# Designing a minibinder for a Streptomyces anti-sigma factor antagonist

Target, a Streptomyces anti-sigma factor antagonist (possibly one domain of it): MSEREPNLDVDVEIRDARTAVLSVAGELDMDTAGRLADHLAEQLGEGRHHLVLDLSALGFMDSSGLNVLIRSVHRAREAGGDLYLAAPNPAVRRILEITGVTTTLPPHDHLAQALAAAGGGR

Starting binder: SYERLWSIRETLKWIIERQVDPDTEEGRRLFEMLDELESMLENRAPAKEIREFINEIHASLIAYLSQ

Co-folded model of the target and the binder:
């Protein structure tokens, strides 16, 4: 039996007309980052411009994942919303920190904090 | 797609320009790798080769930033 494959699961919970929560599990790399980008673009196209990204089950992220986050925050802000990162594990948090992405996308420690920020931004 | 690969290159450039000291040997190498990546994209090198080179740049960048 196969031991393991890199994979990405994205679960979308629509919170209201302007807000969605995307829960991401697995790994963000060049093979999977496009799937997340497609989900984020779909939510933006549906009018949900406040996007909460729950990273609690994300185990790995490289530059292709960082690209998706950076492009998505700019698109959300251009639409009058924002992208809110929640609960990255220590390894993912470290990548965000050492690459300087936290200047643009400071993560929230817990999902509830990201949700509060998304609710307050309307 | 080549559009996605270009976009990843732009993200690497954004990070490297802000976080890497171009006056160090290791930093200069990272900037040189960015230039080579741009050349590969402009010349439409095989996508597999571009993806592998992006992974090399990422690994080198994280190593640089982790010291």
């Amino acid at each position: 039996m196969s031991e393991r494959e890199p994979n990405l699961d994205v679960d979308v919970e629509i919170r209201d007309a302007r807000t969605a929560v995307l829960s991401v599990a697995g790994e963000l790399d060049m093979d999977t980052a496009g799937r997340l980008a497609d989900h984020l673009a779909e939510q933006l196209g549906e009018g949900r411009h406040h996007l909460v990204l729950d990273l609690s089950a994300l185990g790995f992220m490289d530059s292709s994942g960082l690209n998706v986050l950076i492009r998505s925050v700019h698109r959300a802000r251009e639409a009058g919303g924002d992208l809110y990162l929640a609960a990255p594990n220590p390894a993912v948090r470290r990548i965000l920190e050492i690459t300087g992405v936290t200047t643009t996308l400071p993560p929230h420690d817990h999902l509830a904090q990201a949700l509060a920020a998304a609710g307050g931004g309307r | 797609s080549y559009e996605r690969l270009w976009s990843i290159r732009e993200t690497l450039k954004w990070i490297i320009e802000r976080q890497v000291d171009p006056d160090t040997e290791e930093g200069r190498r990272l900037f040189e790798m960015l230039d080579e990546l741009e050349s590969m994209l402009e010349n439409r090198a095989p996508a597999k080769e571009i993806r592998e080179f992006i992974n090399e740049i990422h690994a080198s960048l994280i190593a640089y930033l982790s010291q």

All structures and binding changes here are computed predictions, not measurements.

## The binder's polar contacts and their surroundings

Problem: Would Ser7Leu, in the binder's first helix, strengthen its grip on the target?

Solution: No, the predicted grip is far weaker. Ser7 hydrogen-bonds to the target's Asn67 and Arg71, and with leucine the model cannot place the binder reliably. Losing the hydroxyl is a likely cause. The starting design remains the running best.

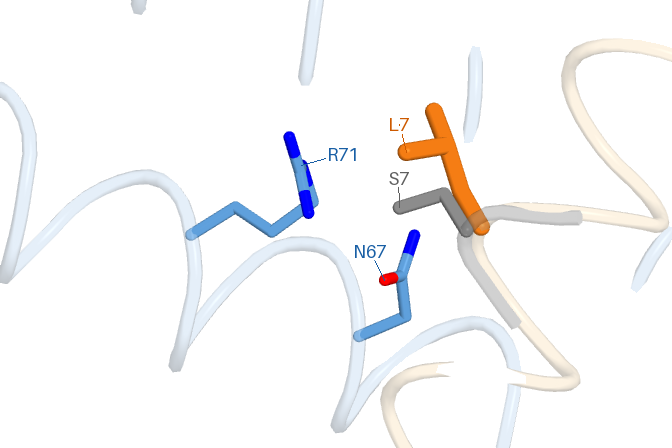
Ser7Leu beside the target's Asn67 and Arg71, with the old side chain gray, the new one orange and target residues blue. Here and below, any dashes link polar atoms that lie close in one sampled model; the discussion ignores those that don't recur across predictions.

Problem: Categorise Arg51Leu, in the binder's third helix: affinity-enhancing, affinity-reducing or affinity-neutral.

Solution: Strongly affinity-reducing, by prediction. Arg51 lies against the target's Met30 and forms a salt bridge with Asp31. The leucine variant has no dependable binding pose, perhaps because a shorter, uncharged side chain is a poor neighbour for that acidic loop.

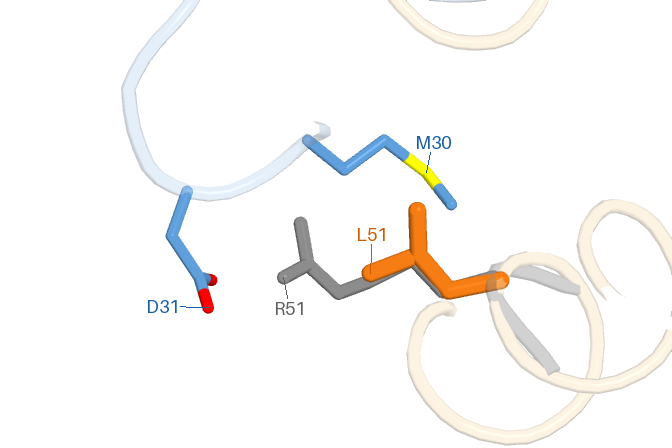
Arg51Leu, laid onto the earlier design's pose, near the target's Met30 and Asp31.

Problem: Does Ala47Met, also in the third helix, bring about stronger binding than that of the running best?

Solution: Yes, stronger binding is predicted. Neither alanine nor methionine touches the target consistently, so the contacts do not explain the gain. This variant becomes the running best.

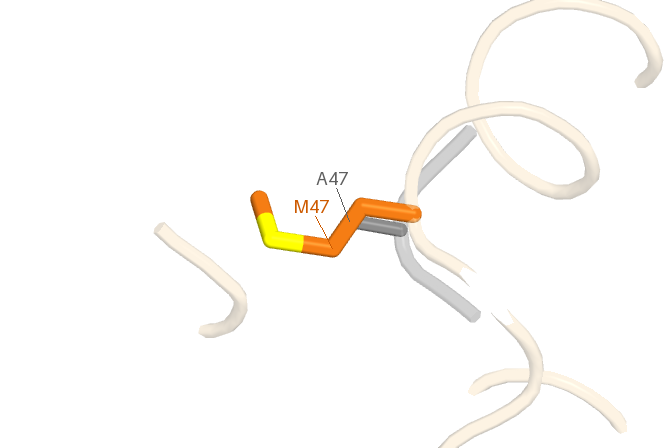
Ala47Met, with no target residue close enough to be drawn.

Problem: Choose one label for Gln19Lys, in the first helix: beneficial, detrimental or neutral.

Solution: Beneficial to predicted binding. Both side chains rest against the target's Thr99, so no new contact accounts for the result. The added positive charge may suit this region, which lies near the target's Glu97. Lys19 joins Met47 in the running best.

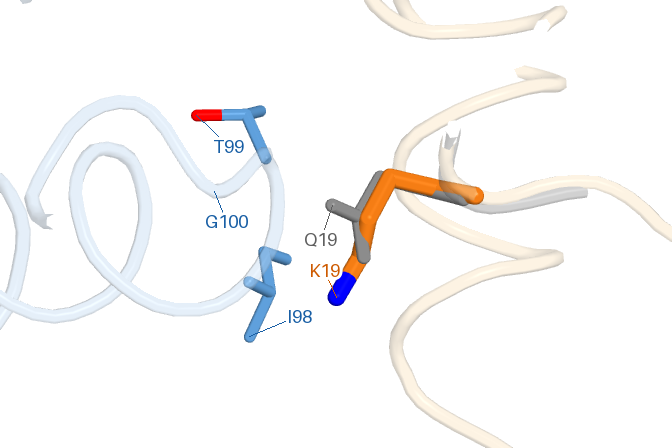
Gln19Lys beside the target's Ile98, Thr99 and Gly100.

## The binder's first helix around the target's Asn67

Problem: Does Ile8Asp strengthen the binding of the binder to the target?

Solution: No, modelled binding gets much weaker. Ile8 nestles among the target's Met30, Ser63, Ser64 and Asn67. Aspartate keeps only Ser64, to which it hydrogen-bonds, and the binder's His58 loses a hydrogen bond to Ser63. One new polar bond apparently cannot repay the lost packing and the cost of burying a charge.

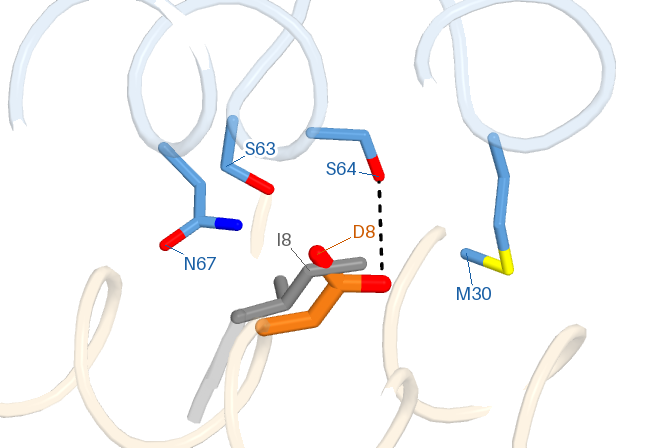
Ile8Asp among the target's Met30, Ser63, Ser64 and Asn67.

Problem: Would Ser7Ala tighten the binder's grip?

Solution: No, the computed grip weakens sharply. In the running best, Ser7 bonds to the target's Asn67 through both backbone and side chain, and alanine keeps only the backbone bond. The binder's Ile8 also loses touch with Asn67, while its Arg4 gains a salt bridge to the target's Asp38. Since alanine adds no bulk, the missing hydroxyl is the likely problem.

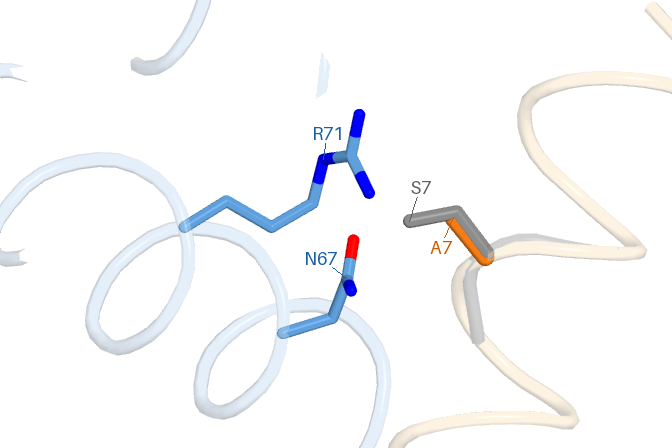
Ser7Ala beside the target's Asn67 and Arg71.

## The target's Ile98 and Thr99

Problem: Categorise Leu65Ile, near the end of the binder's third helix: affinity-enhancing, affinity-reducing or affinity-neutral.

Solution: Predicted to be strongly affinity-reducing. Leu65 touches the target's Ile98 and Thr99, whereas isoleucine reaches only Ile98. The two side chains are equal in size but branch at different points, so shape seems to matter here.

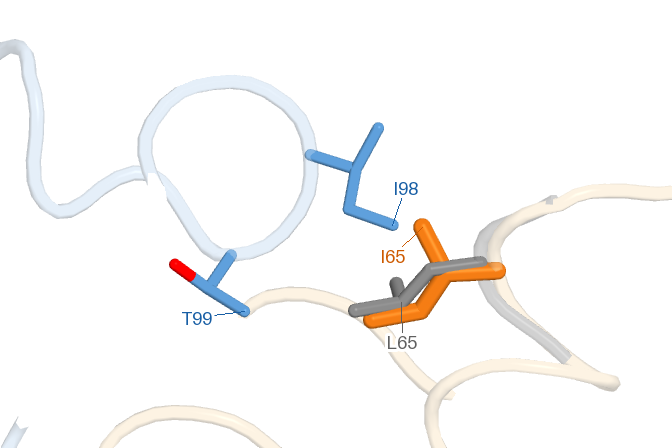
Leu65Ile against the target's Ile98 and Thr99.

Problem: Does Lys19Glu bring about stronger binding than that of the running best?

Solution: No, predicted binding weakens greatly. Lysine lies against the target's Thr99, but with glutamate no trustworthy complex emerges. A negative charge may be repelled by Glu97 and by the backbone carbonyls where that target helix ends.

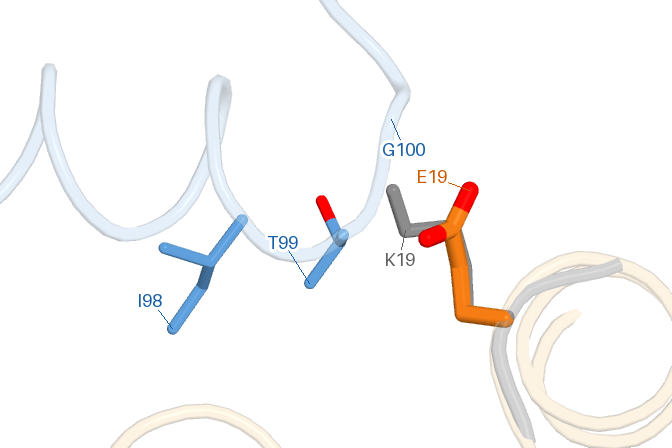
Lys19Glu, laid onto the earlier design's pose, near the target's Ile98, Thr99 and Gly100.

Problem: Choose one label for Lys19Arg: beneficial, detrimental or neutral.

Solution: Neutral for modelled binding. Arginine retains the contact with the target's Thr99, adds one with Gly100 and hydrogen-bonds to the backbone of Ile98. These extras bring no clear gain, suggesting that the charge shared with lysine matters more. The running best keeps Lys19.

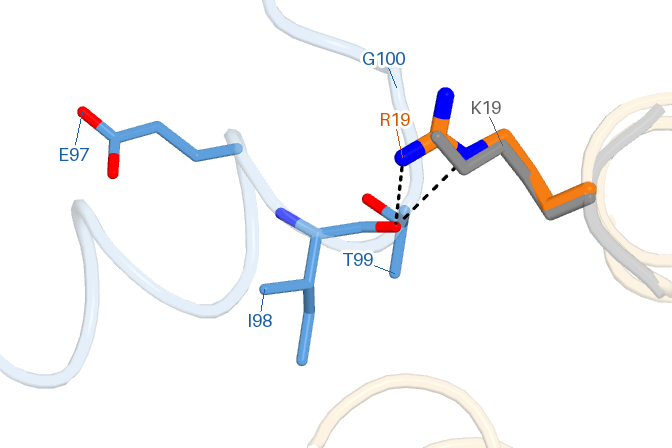
Lys19Arg beside the target's Glu97, Ile98, Thr99 and Gly100.

Problem: Does Leu65Met strengthen binding to the target?

Solution: No, binding is expected to be much weaker. Like isoleucine, methionine keeps the target's Ile98 but loses Thr99, and the binder's His58 also stops packing against the target's Ser63. Leucine's forked tip seems to span Ile98 and Thr99 in a way that neither substitute can.

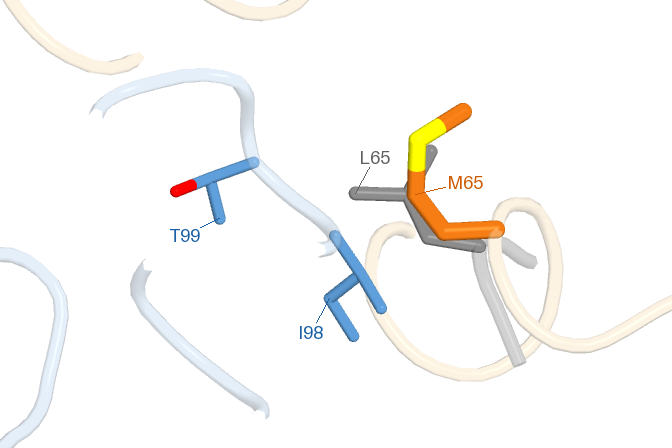
Leu65Met against the target's Ile98 and Thr99.

## The target's Met30 loop and the helix from Ser63

Problem: Would Ser7Leu strengthen the grip now that the binder carries Met47 and Lys19?

Solution: No, it weakens the predicted grip, though less drastically than before. Leucine keeps the backbone bond to the target's Asn67 and leans on Arg71, but the side-chain hydrogen bond is gone. As with alanine, the binder's Ile8 loses Asn67 and its Arg4 pairs with the target's Asp38. Every swap tried here points to the value of the hydroxyl.

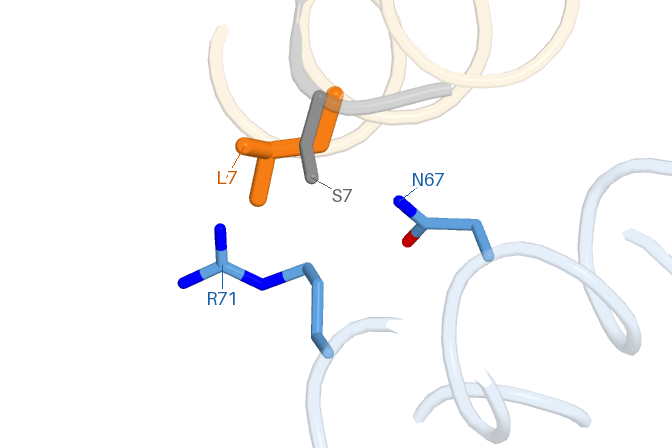
Ser7Leu beside the target's Asn67 and Arg71.

Problem: Categorise Leu12Phe, in the first helix: affinity-enhancing, affinity-reducing or affinity-neutral.

Solution: Affinity-reducing, in the model. Both residues touch the target's Ser63, so the contacts leave the drop unexplained. The rigid ring may simply fit less well.

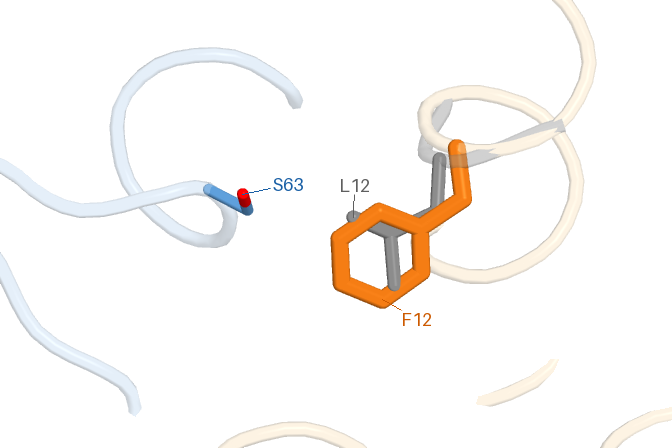
Leu12Phe beside the target's Ser63.

Problem: Does Ile54Val, in the third helix, give stronger binding than the running best?

Solution: No; predicted binding roughly matches it. Valine is one carbon smaller yet still meets the target's Met30, so a smaller hydrophobic group seems sufficient. Ile54 stays.

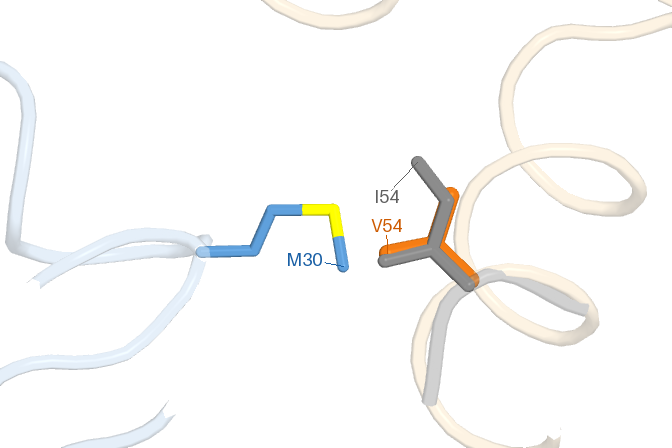
Ile54Val against the target's Met30.

Problem: Choose one label for Ile8Thr: beneficial, detrimental or neutral.

Solution: Detrimental to computed binding. Threonine holds on to the target's Ser63 but gives up Met30, Ser64 and Asn67. It costs less than aspartate, plausibly because it is uncharged and branched like isoleucine, but both results suggest that this site needs nonpolar bulk.

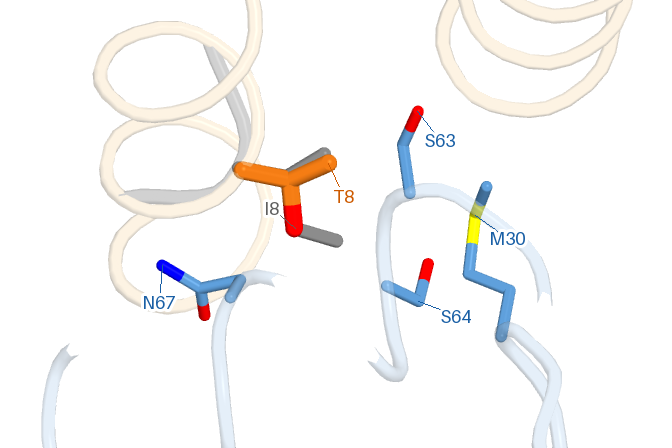
Ile8Thr among the target's Met30, Ser63, Ser64 and Asn67.

## The target's Ile95 to Thr99 and the neighbouring loops

Problem: Does Ile62Val, in the binder's third helix, strengthen binding?

Solution: No, modelled binding stays about the same. Ile62 touches the target's Ile95 and Ile98, and valine keeps only Ile95. Reaching Ile98 from here appears dispensable, perhaps because the binder's Leu65 also covers it. Ile62 is retained.

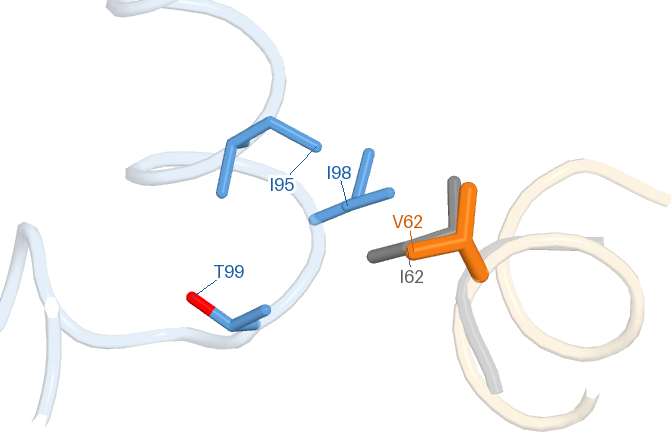
Ile62Val near the target's Ile95, Ile98 and Thr99.

Problem: Would Ile15Ser, in the first helix, strengthen the binder's grip?

Solution: No, the predicted grip is far weaker. Ile15 presses on the target's Thr99, and with serine the binder's placement becomes uncertain. A small polar group probably leaves a gap in this largely hydrophobic region.

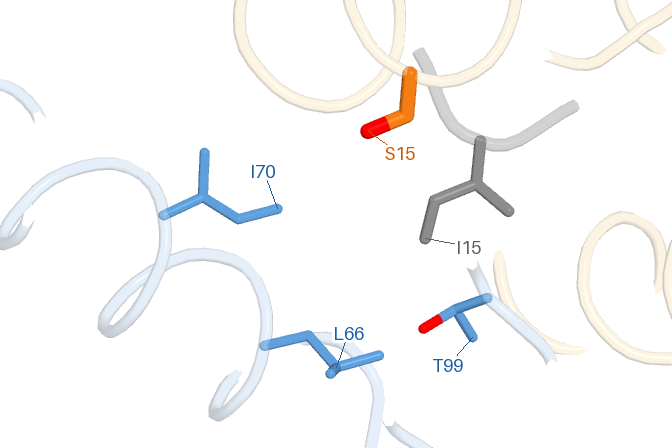
Ile15Ser near the target's Leu66, Ile70 and Thr99.

Problem: Categorise Arg51Lys: affinity-enhancing, affinity-reducing or affinity-neutral.

Solution: Affinity-neutral, by prediction. Lysine still lies against the target's Met30 but lacks the salt bridge to Asp31. Elsewhere, the binder's Ile8 loses Met30 and its Arg4 pairs with the target's Asp38, which may compensate. Taken with the leucine result, this suggests that a long, positive side chain matters more than that particular bridge. Arg51 stays.

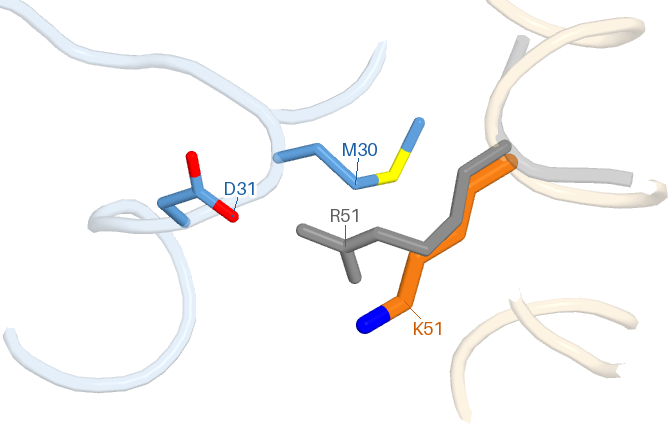
Arg51Lys beside the target's Met30 and Asp31.

Problem: Does Ile62Phe bring about stronger binding than that of the running best?

Solution: No, expected binding falls steeply. Where isoleucine sits against the target's Ile95 and Ile98, phenylalanine only grazes Met61, Ile95 and Thr99. Since valine is tolerated, the ring is probably too large to settle here.

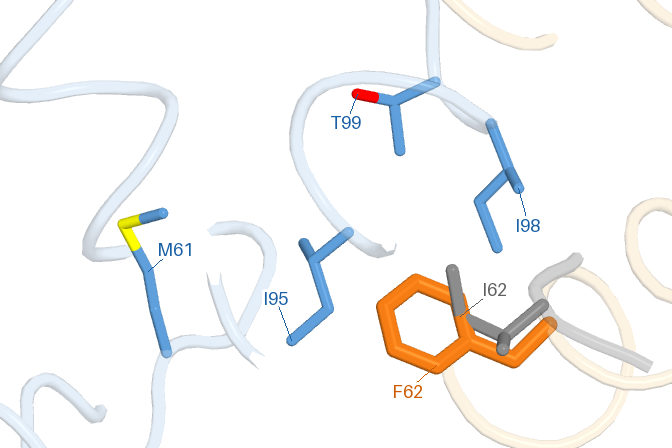
Ile62Phe near the target's Met61, Ile95, Ile98 and Thr99.

## What the target wants from a binder

The best design carries Gln19Lys + Ala47Met. It has a confidently modelled interface and is predicted to bind far better than the starting design.

Best binder: SYERLWSIRETLKWIIERKVDPDTEEGRRLFEMLDELESMLENRAPMKEIREFINEIHASLIAYLSQ

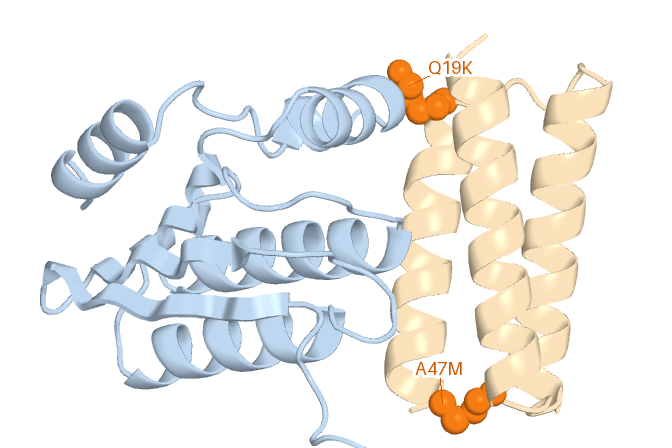
The final complex, with the target pale blue, the binder pale orange and the side chains at Lys19 and Met47 as orange spheres.

The predictions favor well-fitted aliphatic side chains on the binder: Ile8 by the target's Met30 and Ser64, Leu12 by Ser63, Ile15 on Thr99, and Leu65 across Ile98 and Thr99. Binder positions 54 and 62 accept either isoleucine or valine.

Among polar residues, they favor Ser7 for its hydrogen bond to the target's Asn67, and lysine or arginine at both 19, by Thr99, and 51, by Asp31. Met47 helps without any steady contact. The binder's Thr11, Trp14, His58 and Ser66 also meet the target, but no variant tests them.

The predictions argue against removing the hydroxyl at 7, polar residues at 8 or 15, negative charge at 19, leucine at 51, phenylalanine at 12 or 62, and even close relatives of leucine at 65.